How do you grip a surface that is greasy in one place and charged right next door? This site on the hydrogenase assembly protein HypC sets strands bearing hydrophobic side chains beside a loop containing aspartates and a lysine. A binder has to cover the oily parts while leaving buried polar groups with suitable partners.

The target sequence: MCLAVPGKIISLKNSNAEVDFSGVRRAVSLDLVPDAKKNDYVLVHAGFAIQVLDPKEAEETLKLFKEIYATTGGDAYSGELGHNNP

The starting antibody Fv: VH: QVQLVQSGAEVKKPGSSVKVSCKASGGTISRYAVSWVRQAPGQGLEWMGGIIPIFGLPNYAQKFQGRVTITADESTSTAYMELSSLRSEDTAVYYCARPLAPGDSDDNYRSAAFAIWGQGTTVTVSS VL: QSALTQPASVSASPGQSITISCTGTSSEVVRFDHVSWYQQHPGKAPKLLIFDVSNRASGVSHRFSGSKSGNTASLTISGLQAEDEADYYCSSTAYGRRYVFGTGTKVTVL

Folding the sequences together gives this model.
Amino acid sequence: MCLAVPGKIISLKNSNAEVDFSGVRRAVSLDLVPDAKKNDYVLVHAGFAIQVLDPKEAEETLKLFKEIYATTGGDAYSGELGHNNP
Amino acid sequence: QVQLVQSGAEVKKPGSSVKVSCKASGGTISRYAVSWVRQAPGQGLEWMGGIIPIFGLPNYAQKFQGRVTITADESTSTAYMELSSLRSEDTAVYYCARPLAPGDSDDNYRSAAFAIWGQGTTVTVSS
Amino acid sequence: QSALTQPASVSASPGQSITISCTGTSSEVVRFDHVSWYQQHPGKAPKLLIFDVSNRASGVSHRFSGSKSGNTASLTISGLQAEDEADYYCSSTAYGRRYVFGTGTKVTVL
């Protein structure tokens, strides 16, 4: 089972990025997507970015997740982001 | 030095399948995407698909969707590409390749570009 | 048809400079900040020359340089030598962990 959460890269250094998940920011490894850069949208699984998303598709997906977040209080993201202190 | 060593040449009949292996020596494949690229005689390079071995996450070029299966075995550091329903136009050299990673050079660069290539596996499809 | 188009062939005499173009038909498919270039001699696997537009791979001669402008990436070979006679491919990433190779260019040293 592969469950992945979309987010936007807001900063990066080497292969580590700060990714914004509709207001929730977490550290994410870019080891698996070396072509990712600031402002790219990525799918995140288990603390790793696994794909760089088409911006059009990412905007649709993020809109859906914002609606889920507002309904669930943000719980939808916790499993896929891994355990992380800011 | 990391090397990608591929299985030997294959001669296949139309309608059959072929499975090519790509073993990493001197390193692991688990933290890198591994891609498969083919080249028909006298033709250019064509990306077929790849896999993220640690998560078992393949992706395929649309042209090969439904005929190609890419897998990996982390315990043996080996990736596999299986192409089914072979036709004569599938005659080609098949390469595996992986991205530039820290430790491949003194500069510690990381890139999506294919820095390490297997030696190639010739697959001939004929009746 | 490929999303990255190259001239079919380029030739020049030893010591001259050549430039190989790699032009995208749609920037929405191909990420031009990540163009790479490969050299392939007959019967051999491709060898990485340039990654991320302009960075030379380890051990690659400074005679090879890369650049881009708009939807066109370029590989320049200065001081052309006999061993530079080979096929050359550009490549780049696309969204979804996909790759695209250019149509390829045969370089002939006269």
């Amino acid at each position: 089972m592969c469950l992945a959460v979309p987010g936007k890269i807001i900063s990066l250094k080497n292969s580590n990025a700060e990714v914004d998940f509709s207001g929730v920011r977490r550290a994410v490894s870019l080891d698996l997507v070396p072509d990712a850069k600031k402002n790219d949208y990525v799918l995140v699984h288990a603390g790793f970015a696994i794909q760089v998303l088409d911006p059009k598709e990412a905007e649709e997906t993020l809109k859906l997740f914002k609606e889920i977040y507002a309904t669930t209080g943000g719980d939808a993201y916790s499993g896929e982001l891994g355990h992380n202190n800011p | 030095q990391v090397q990608l060593v591929q299985s030997g040449a294959e001669v296949k009949k139309p309608g059959s399948s072929v499975k090519v292996s790509c073993k990493a020596s001197g390193g692991t494949i688990s933290r890198y995407a591994v891609s498969w690229v083919r080249q028909a005689p006298g033709q250019g390079l064509e990306w077929m698909g790849g896999i993220i071995p640690i998560f078992g996450l393949p992706n395929y070029a649309q042209k090969f969707q439904g005929r190609v299966t890419i897998t990996a075995d982390e315990s043996t550091s080996t990736a596999y590409m299986e192409l089914s329903s072979l036709r004569s136009e599938d005659t080609a050299v098949y390469y595996c390749a992986r991205p530039l990673a820290p430790g491949d050079s003194d500069d510690n660069y990381r890139s999506a570009a294919f820095a390490i290539w297997g030696q190639g596996t010739t697959v001939t499809v004929s009746s | 048809q490929s999303a990255l188009t190259q001239p079919a062939s380029v030739s020049a005499s030893p010591g001259q400079s050549i430039t190989i173009s790699c032009t995208g038909t749609s920037s929405e498919v191909v990420r031009f900040d990540h163009v790479s270039w490969y050299q392939q001699h007959p019967g051999k696997a491709p060898k990485l020359l340039i990654f991320d537009v302009s960075n030379r791979a380890s051990g690659v001669s400074h005679r090879f340089s890369g650049s881009k402008s708009g939807n066109t990436a370029s590989l320049t070979i200065s001081g052309l030598q006999a061993e530079d006679e080979a096929d050359y491919y550009c490549s780049s990433t696309a969204y979804g962990r996909r790759y695209v190779f250019g149509t390829g260019t045969k370089v002939t040293v006269l």

HC and LC denote the antibody's heavy and light chains, each numbered sequentially. Every structure and binding outcome here comes from computation, with nothing measured. Each step makes one or more replacements in the template, the best design so far, and is compared with it.

## Step 1: LC Arg97

LC Arg97, in CDR-L3, rests against target Ile50 and hydrogen-bonds to its backbone. What does LC p.Arg97Lys do?

Result: Predicted binding is reduced, and the template stays. No reliable pose emerges. Lysine keeps the charge, so arginine's reach or flat guanidinium group may matter here.

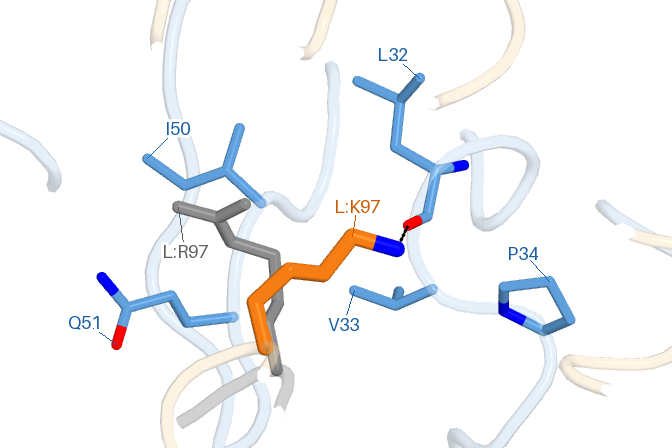
LC p.Arg97Lys near target Ile50 and Gln51, with the old side chain gray, the new one orange and target residues blue. These views use one predicted model apiece and draw its polar contacts as dashes; the text counts only contacts that most of the models share.

## Step 2: LC Arg31

In CDR-L1, LC Arg31 forms salt bridges with target Asp35 and Asp40 and hydrogen-bonds to the Asp35 backbone, though it lies near the like-charged Lys37. How does LC p.Arg31Asn fare?

Result: The variant is predicted to bind far worse and is dropped. Its pose is uncertain, but short, neutral asparagine cannot form salt bridges, which probably contributes.

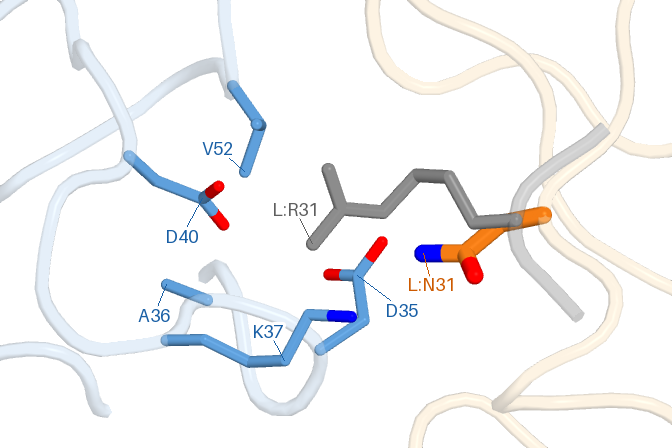
LC p.Arg31Asn with target Asp35, Lys37 and Asp40.

## Step 3: HC Ile52 and Phe55

These CDR-H2 residues both contact target Leu32 and Ile50, and Phe55 also reaches His45, Ala46 and Phe48. What follows from HC p.Ile52Val + p.Phe55Pro?

Result: Predicted affinity is lower, so neither is kept. Val52 retains only target Leu32, and Pro55 only His45 and Ile50. HC Leu57 and LC Arg97 also lose their packing on Ile50. The smaller pair seems to leave the hydrophobic patch underfilled.

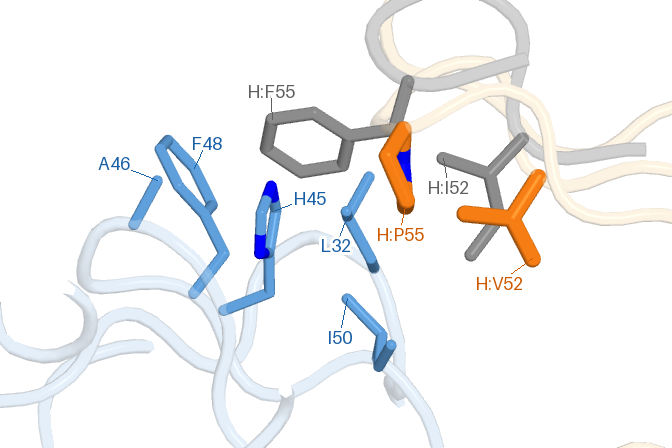
HC p.Ile52Val + p.Phe55Pro with target Leu32, His45, Ala46, Phe48 and Ile50.

## Step 4: HC Arg31 and LC Gly96

HC Arg31, in CDR-H1, pairs with target Asp31, while LC Gly96, in CDR-L3, makes a backbone-to-backbone hydrogen bond with target Val52. What about HC p.Arg31Leu + LC p.Gly96Pro?

Result: This is expected to be a much weaker binder and is discarded, with no dependable pose. Leucine has no charge, and proline constrains the backbone and lacks an amide hydrogen. Either change could contribute.

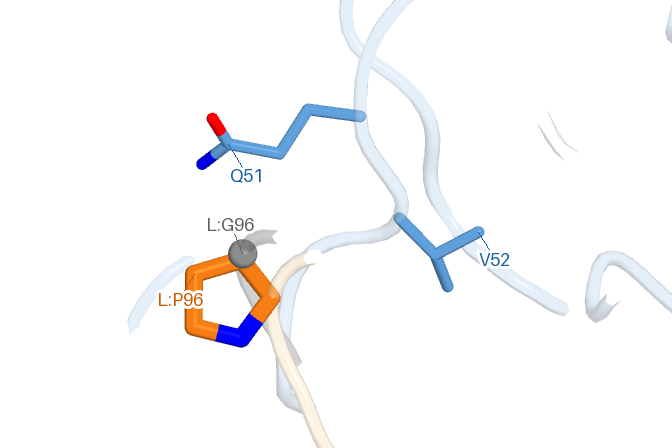
LC p.Gly96Pro beside target Gln51 and Val52.

## Step 5: HC Arg31 and Tyr32

Next to HC Arg31 and its salt bridge with target Asp31, HC Tyr32 grazes target Leu32. Does HC p.Arg31Tyr + p.Tyr32Phe change anything?

Result: Predicted binding is essentially unchanged, and the template stands. Tyr31 only brushes Leu32, and Phe32 makes no lasting contact. The salt bridge appears dispensable in this combination, which points suspicion toward the proline in step 4.

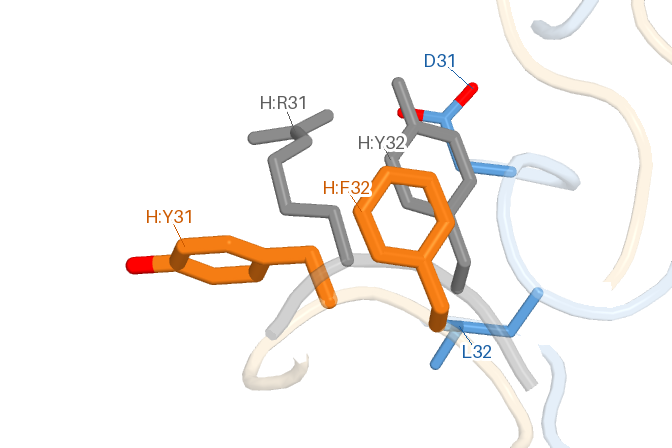
HC p.Arg31Tyr + p.Tyr32Phe near target Asp31 and Leu32.

## Step 6: HC Phe55 and Arg110

HC Phe55 sits on the hydrophobic patch around target Phe48, and HC Arg110, in CDR-H3, lies against target Ser15 and Pro34. What comes of HC p.Phe55Trp + p.Arg110Tyr?

Result: The pair is predicted to diminish binding sharply and is set aside. The pose is too uncertain to interpret. Tryptophan may crowd the patch, or tyrosine may be a poor stand-in for flexible, charged arginine.

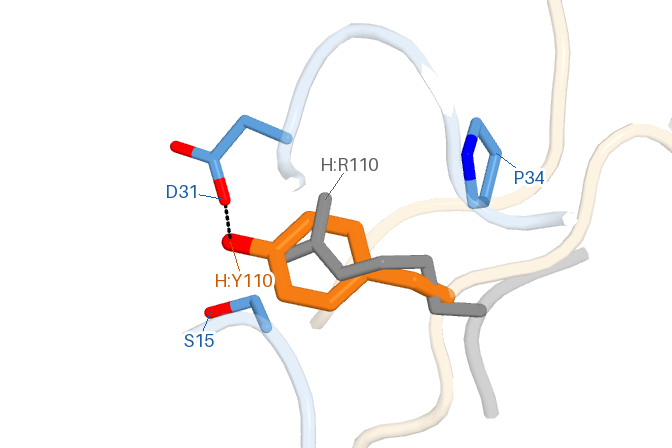
HC p.Arg110Tyr with target Ser15, Asp31 and Pro34.

## Step 7: HC Ile54

HC Ile54 belongs to CDR-H2 but has no consistent contact with the target. What does HC p.Ile54Met do?

Result: Predicted binding is improved, and this becomes the template. Met54 packs against target Phe48. Its longer, unbranched side chain probably reaches an aromatic surface that isoleucine cannot.

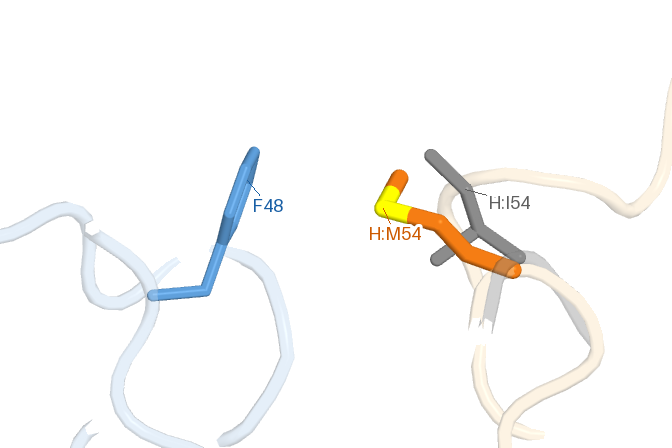
HC p.Ile54Met beside target Phe48.

## Step 8: HC Ala33 and Val34

Neither of these CDR-H1 residues keeps in touch with the target. How does HC p.Ala33Val + p.Val34Ile fare?

Result: Predicted affinity is higher, and both replacements carry forward. Val33 just grazes target Leu32, while Ile34 remains out of contact. That explains little; the extra bulk might steady the loop, but neither replacement can be credited alone.

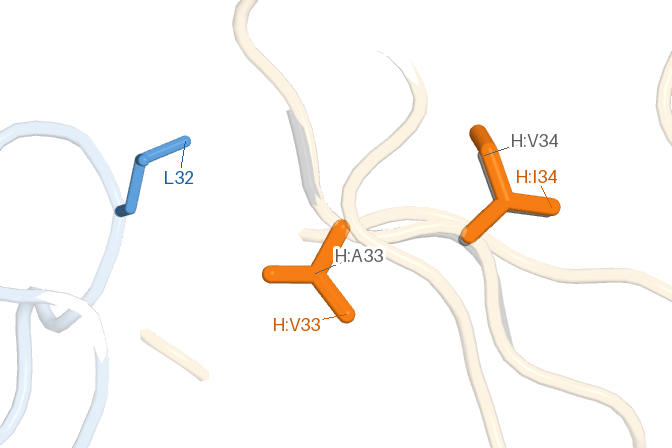
HC p.Ala33Val + p.Val34Ile near target Leu32.

## Step 9: HC Tyr32 and LC Tyr95

HC Tyr32 skims target Leu32, while LC Tyr95, in CDR-L3, lies along target Val52, Leu53, Asp54 and Pro55. What happens with HC p.Tyr32Gly + LC p.Tyr95Asp?

Result: The design is predicted to bind much worse and is not kept. No trustworthy pose is found. Aspartate would put negative charge near Asp54 in place of a broad ring, and glycine may loosen CDR-H1.

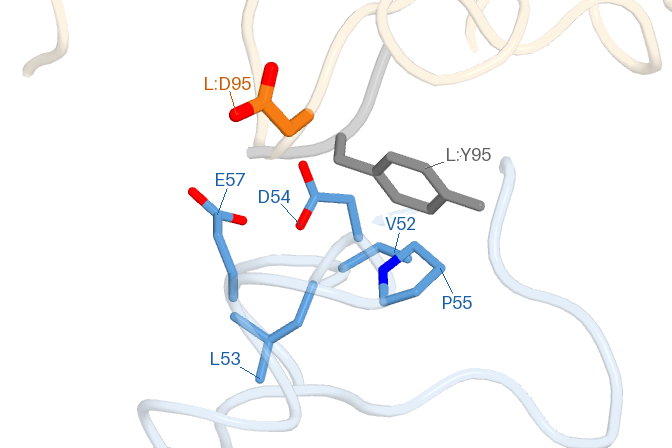
LC p.Tyr95Asp with target Val52, Leu53, Asp54, Pro55 and Glu57.

## Step 10: LC Thr93 and Tyr95

LC Thr93 both touches and hydrogen-bonds to target Asp35, and LC Tyr95 covers target Val52 through Pro55. What is the effect of LC p.Thr93Ser + p.Tyr95Leu?

Result: Predicted binding is greatly reduced, leaving the template as it is. Ser93 keeps the hydrogen bond but loses the packing, and Leu95 touches only Val52 and Asp54. LC Asp33 gains packing on target Lys37, apparently too little to offset those losses.

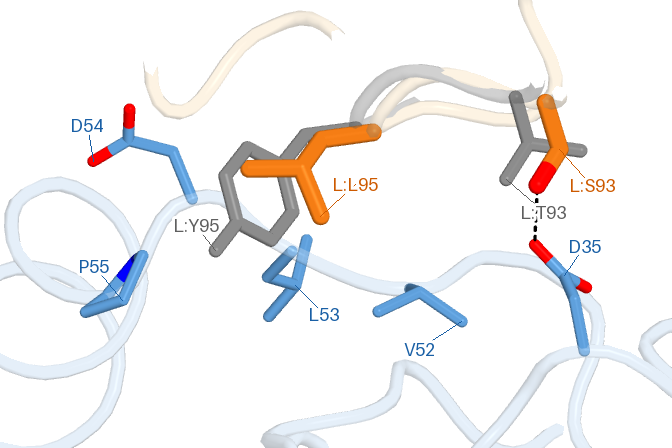
LC p.Thr93Ser + p.Tyr95Leu with target Asp35 and Val52 through Pro55.

## Step 11: LC Tyr95

The template still has LC Tyr95 spanning target Val52 through Pro55. What does LC p.Tyr95Val do on its own?

Result: Predicted affinity is far lower, and tyrosine stays. Val95 reaches only Asp54. This isolates the position and suggests that the ring's broad coverage matters, consistent with steps 9 and 10.

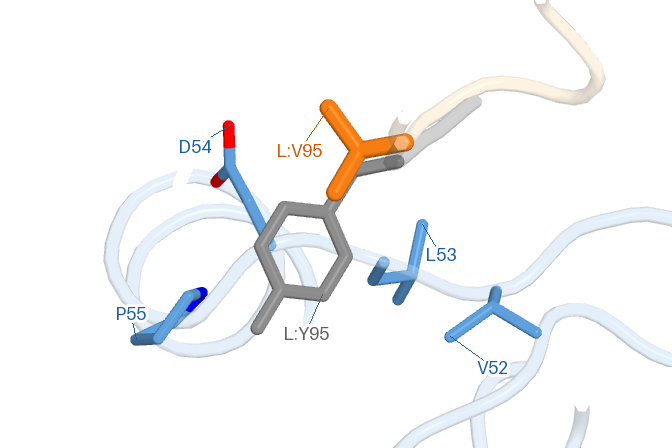
LC p.Tyr95Val with target Val52, Leu53, Asp54 and Pro55.

## Step 12: HC Ser111

HC Ser111, in CDR-H3, makes glancing contact with target Pro34. How does HC p.Ser111Asp compare?

Result: Predicted binding stays about level, so the template is retained. Asp111 touches Pro34 just as lightly, and LC Asp33 picks up packing on target Lys37. The position is probably peripheral enough to tolerate a charge.

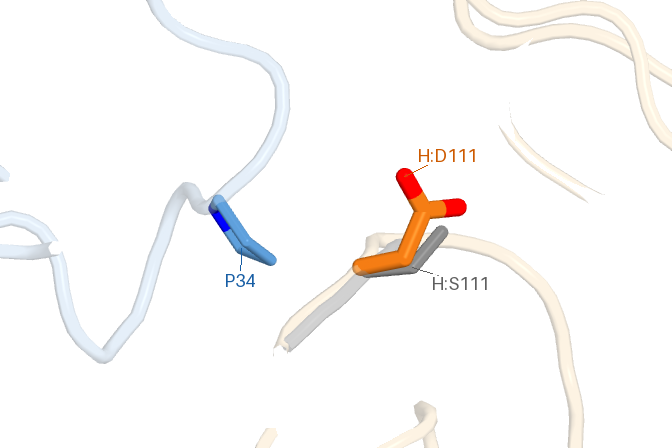
HC p.Ser111Asp near target Pro34.

## Step 13: LC Asp33 and Gly96

LC Asp33, in CDR-L1, forms a salt bridge with target Lys37, and LC Gly96 bonds to the target Val52 backbone. What about LC p.Asp33Trp + p.Gly96Leu?

Result: The variant is expected to be a weaker binder and is dropped. Leu96 preserves the backbone bond and adds packing on target Gln51 and Leu53, while LC Arg97 gains target Val33. However, Trp33 merely leans on Lys37, and LC His34 loses its hydrogen bond to the target Asp35 backbone. The polar losses plausibly outweigh the added packing.

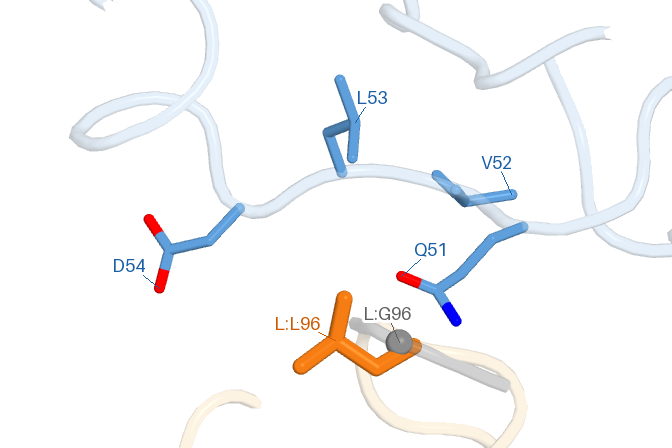
LC p.Gly96Leu with target Gln51, Val52, Leu53 and Asp54.

## Step 14: HC Ile52

HC Ile52 rests on target Leu32 and Ile50. What follows from HC p.Ile52Phe?

Result: The replacement is predicted to diminish binding substantially and is discarded. Phe52 touches the same residues. HC Arg110 gives up the packing and salt bridge it has with target Asp31 in this template, gaining hydrogen bonds to the Asn14 and Pro34 backbones, and LC Arg97 gains target Gln51. These exchanges do not clearly explain the drop, though the bulky ring may disturb the fit.

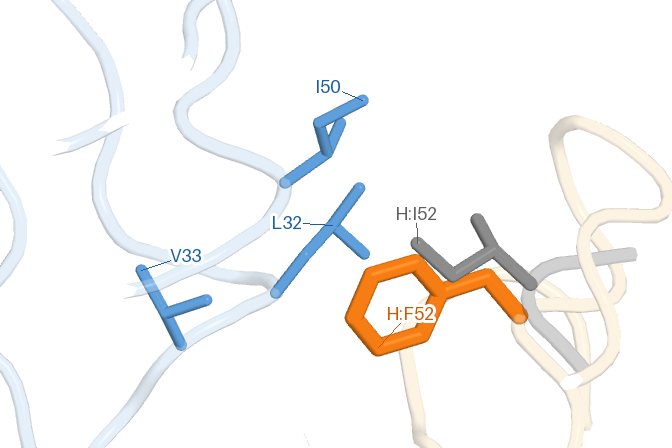
HC p.Ile52Phe with target Leu32, Val33 and Ile50.

## Step 15: LC Arg31

LC Arg31 still bridges target Asp35 and Asp40. How does LC p.Arg31Pro fare?

Result: Predicted binding is reduced, so arginine remains. Pro31 makes no persistent contact, and HC Arg110 loses its packing on target Asp31. The missing salt bridges are a likely cause, although the contacts do not explain why asparagine cost more in the earlier template.

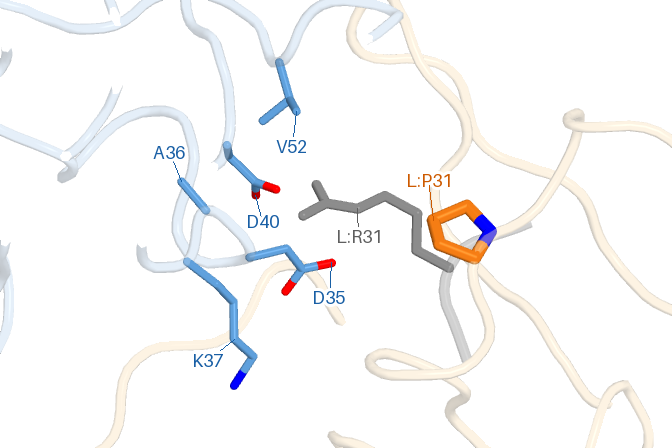
LC p.Arg31Pro with target Asp35, Lys37 and Asp40.

## Step 16: LC Arg31

Besides pairing with both aspartates, LC Arg31 hydrogen-bonds to the target Asp35 backbone. What does LC p.Arg31Lys do?

Result: The lysine variant is predicted to bind worse and is not adopted. Lys31 packs on Asp35 and keeps that salt bridge, but loses Asp40 and the backbone bond. Charge alone seems insufficient, as arginine's forked tip can serve several partners at once.

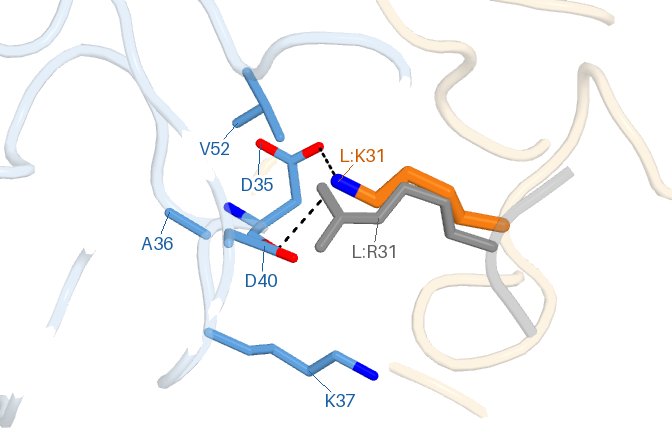
LC p.Arg31Lys with target Asp35, Lys37 and Asp40.

## Step 17: HC Ile29

HC Ile29, in CDR-H1, has no stable contact with the target. What comes of HC p.Ile29Ser?

Result: It is predicted to boost binding and joins the template. Ser29 also stays out of contact, but HC Arg31 and Pro102 now pack on target Asp31. HC Arg110 leaves Asp31, losing its salt bridge there, and hydrogen-bonds to the target Asn14 backbone. The benefit is presumably indirect, through a resettling of the loops.

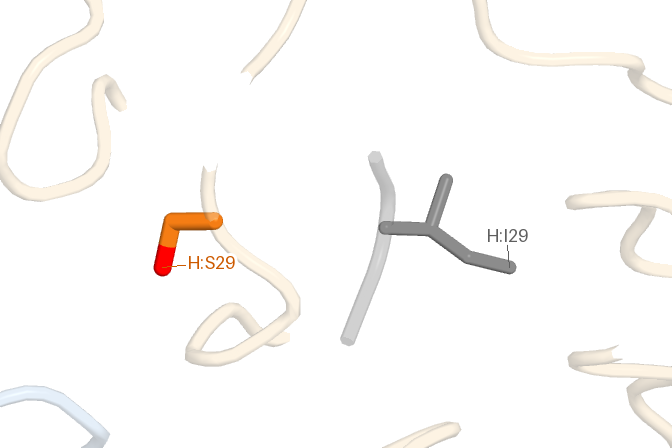
HC p.Ile29Ser, with the old binder overlaid on the new pose and no target residue near enough to be drawn.

## Step 18: HC Tyr32

HC Tyr32 has only a faint contact with target Leu32. How does HC p.Tyr32Gln compare?

Result: Predicted affinity is lower, and tyrosine is kept. Gln32 hydrogen-bonds to the target Asp31 backbone, but HC Arg31 and Pro102 lose their packing on that residue, and the Arg31 salt bridge goes too. An aromatic ring here may support its neighbors, which would fit steps 5 and 9.

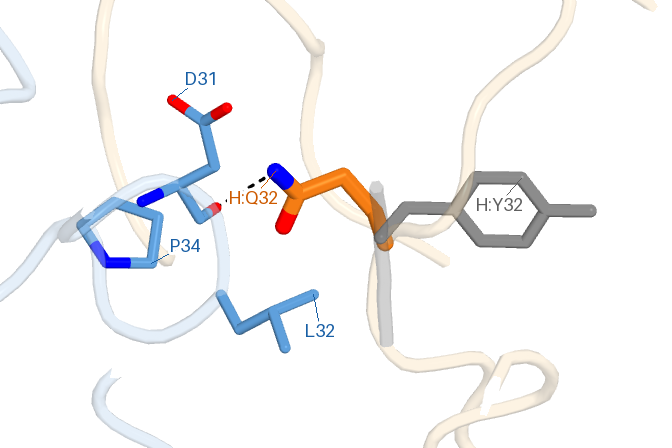
HC p.Tyr32Gln with target Asp31, Leu32 and Pro34.

## What this target wants

The best design comes from step 17 and carries HC p.Ile29Ser + p.Ala33Val + p.Val34Ile + p.Ile54Met. It is predicted to bind far better than the starting antibody, with moderate confidence in the modelled interface.

Its sequence: VH: QVQLVQSGAEVKKPGSSVKVSCKASGGTSSRYVISWVRQAPGQGLEWMGGIIPMFGLPNYAQKFQGRVTITADESTSTAYMELSSLRSEDTAVYYCARPLAPGDSDDNYRSAAFAIWGQGTTVTVSS VL: QSALTQPASVSASPGQSITISCTGTSSEVVRFDHVSWYQQHPGKAPKLLIFDVSNRASGVSHRFSGSKSGNTASLTISGLQAEDEADYYCSSTAYGRRYVFGTGTKVTVL

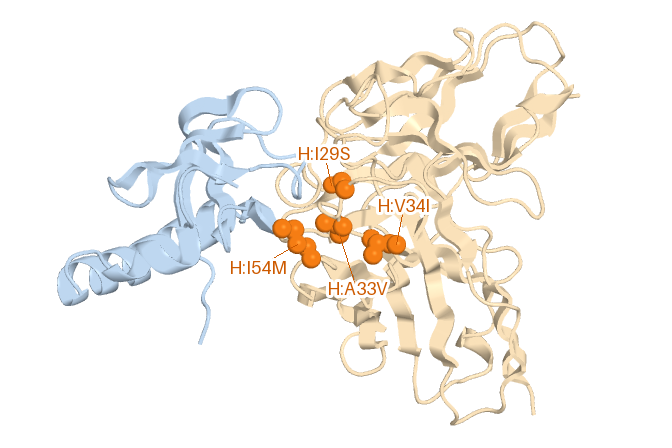
The final complex, with the target pale blue, the binder pale orange and side chains that differ from the start as orange spheres.

On the hydrophobic patch around target Leu32, Phe48 and Ile50, the predictions favor closely fitted nonpolar side chains: HC Ile52, Phe55 and Leu57, extended by Met54. Behind the contacts, they favor HC Ser29 and the Val33 and Ile34 pair, probably for loop shape, and an aromatic residue at HC position 32.

Along the target stretch from Ile50 to Pro55, they favor arginine at LC position 97, a backbone able to hydrogen-bond at 96 and a broad ring at 95. At the charged loop, they favor LC Arg31 spanning target Asp35 and Asp40. The best design also keeps LC Asp33 opposite target Lys37, LC His34 and Thr93 bonded to Asp35, and HC Arg110 bonded to the target backbone.

The predictions argue against swapping either of those LC arginines for lysine, shrinking LC Tyr95, putting a ring at HC position 52, or gaining a new contact at the expense of established ones.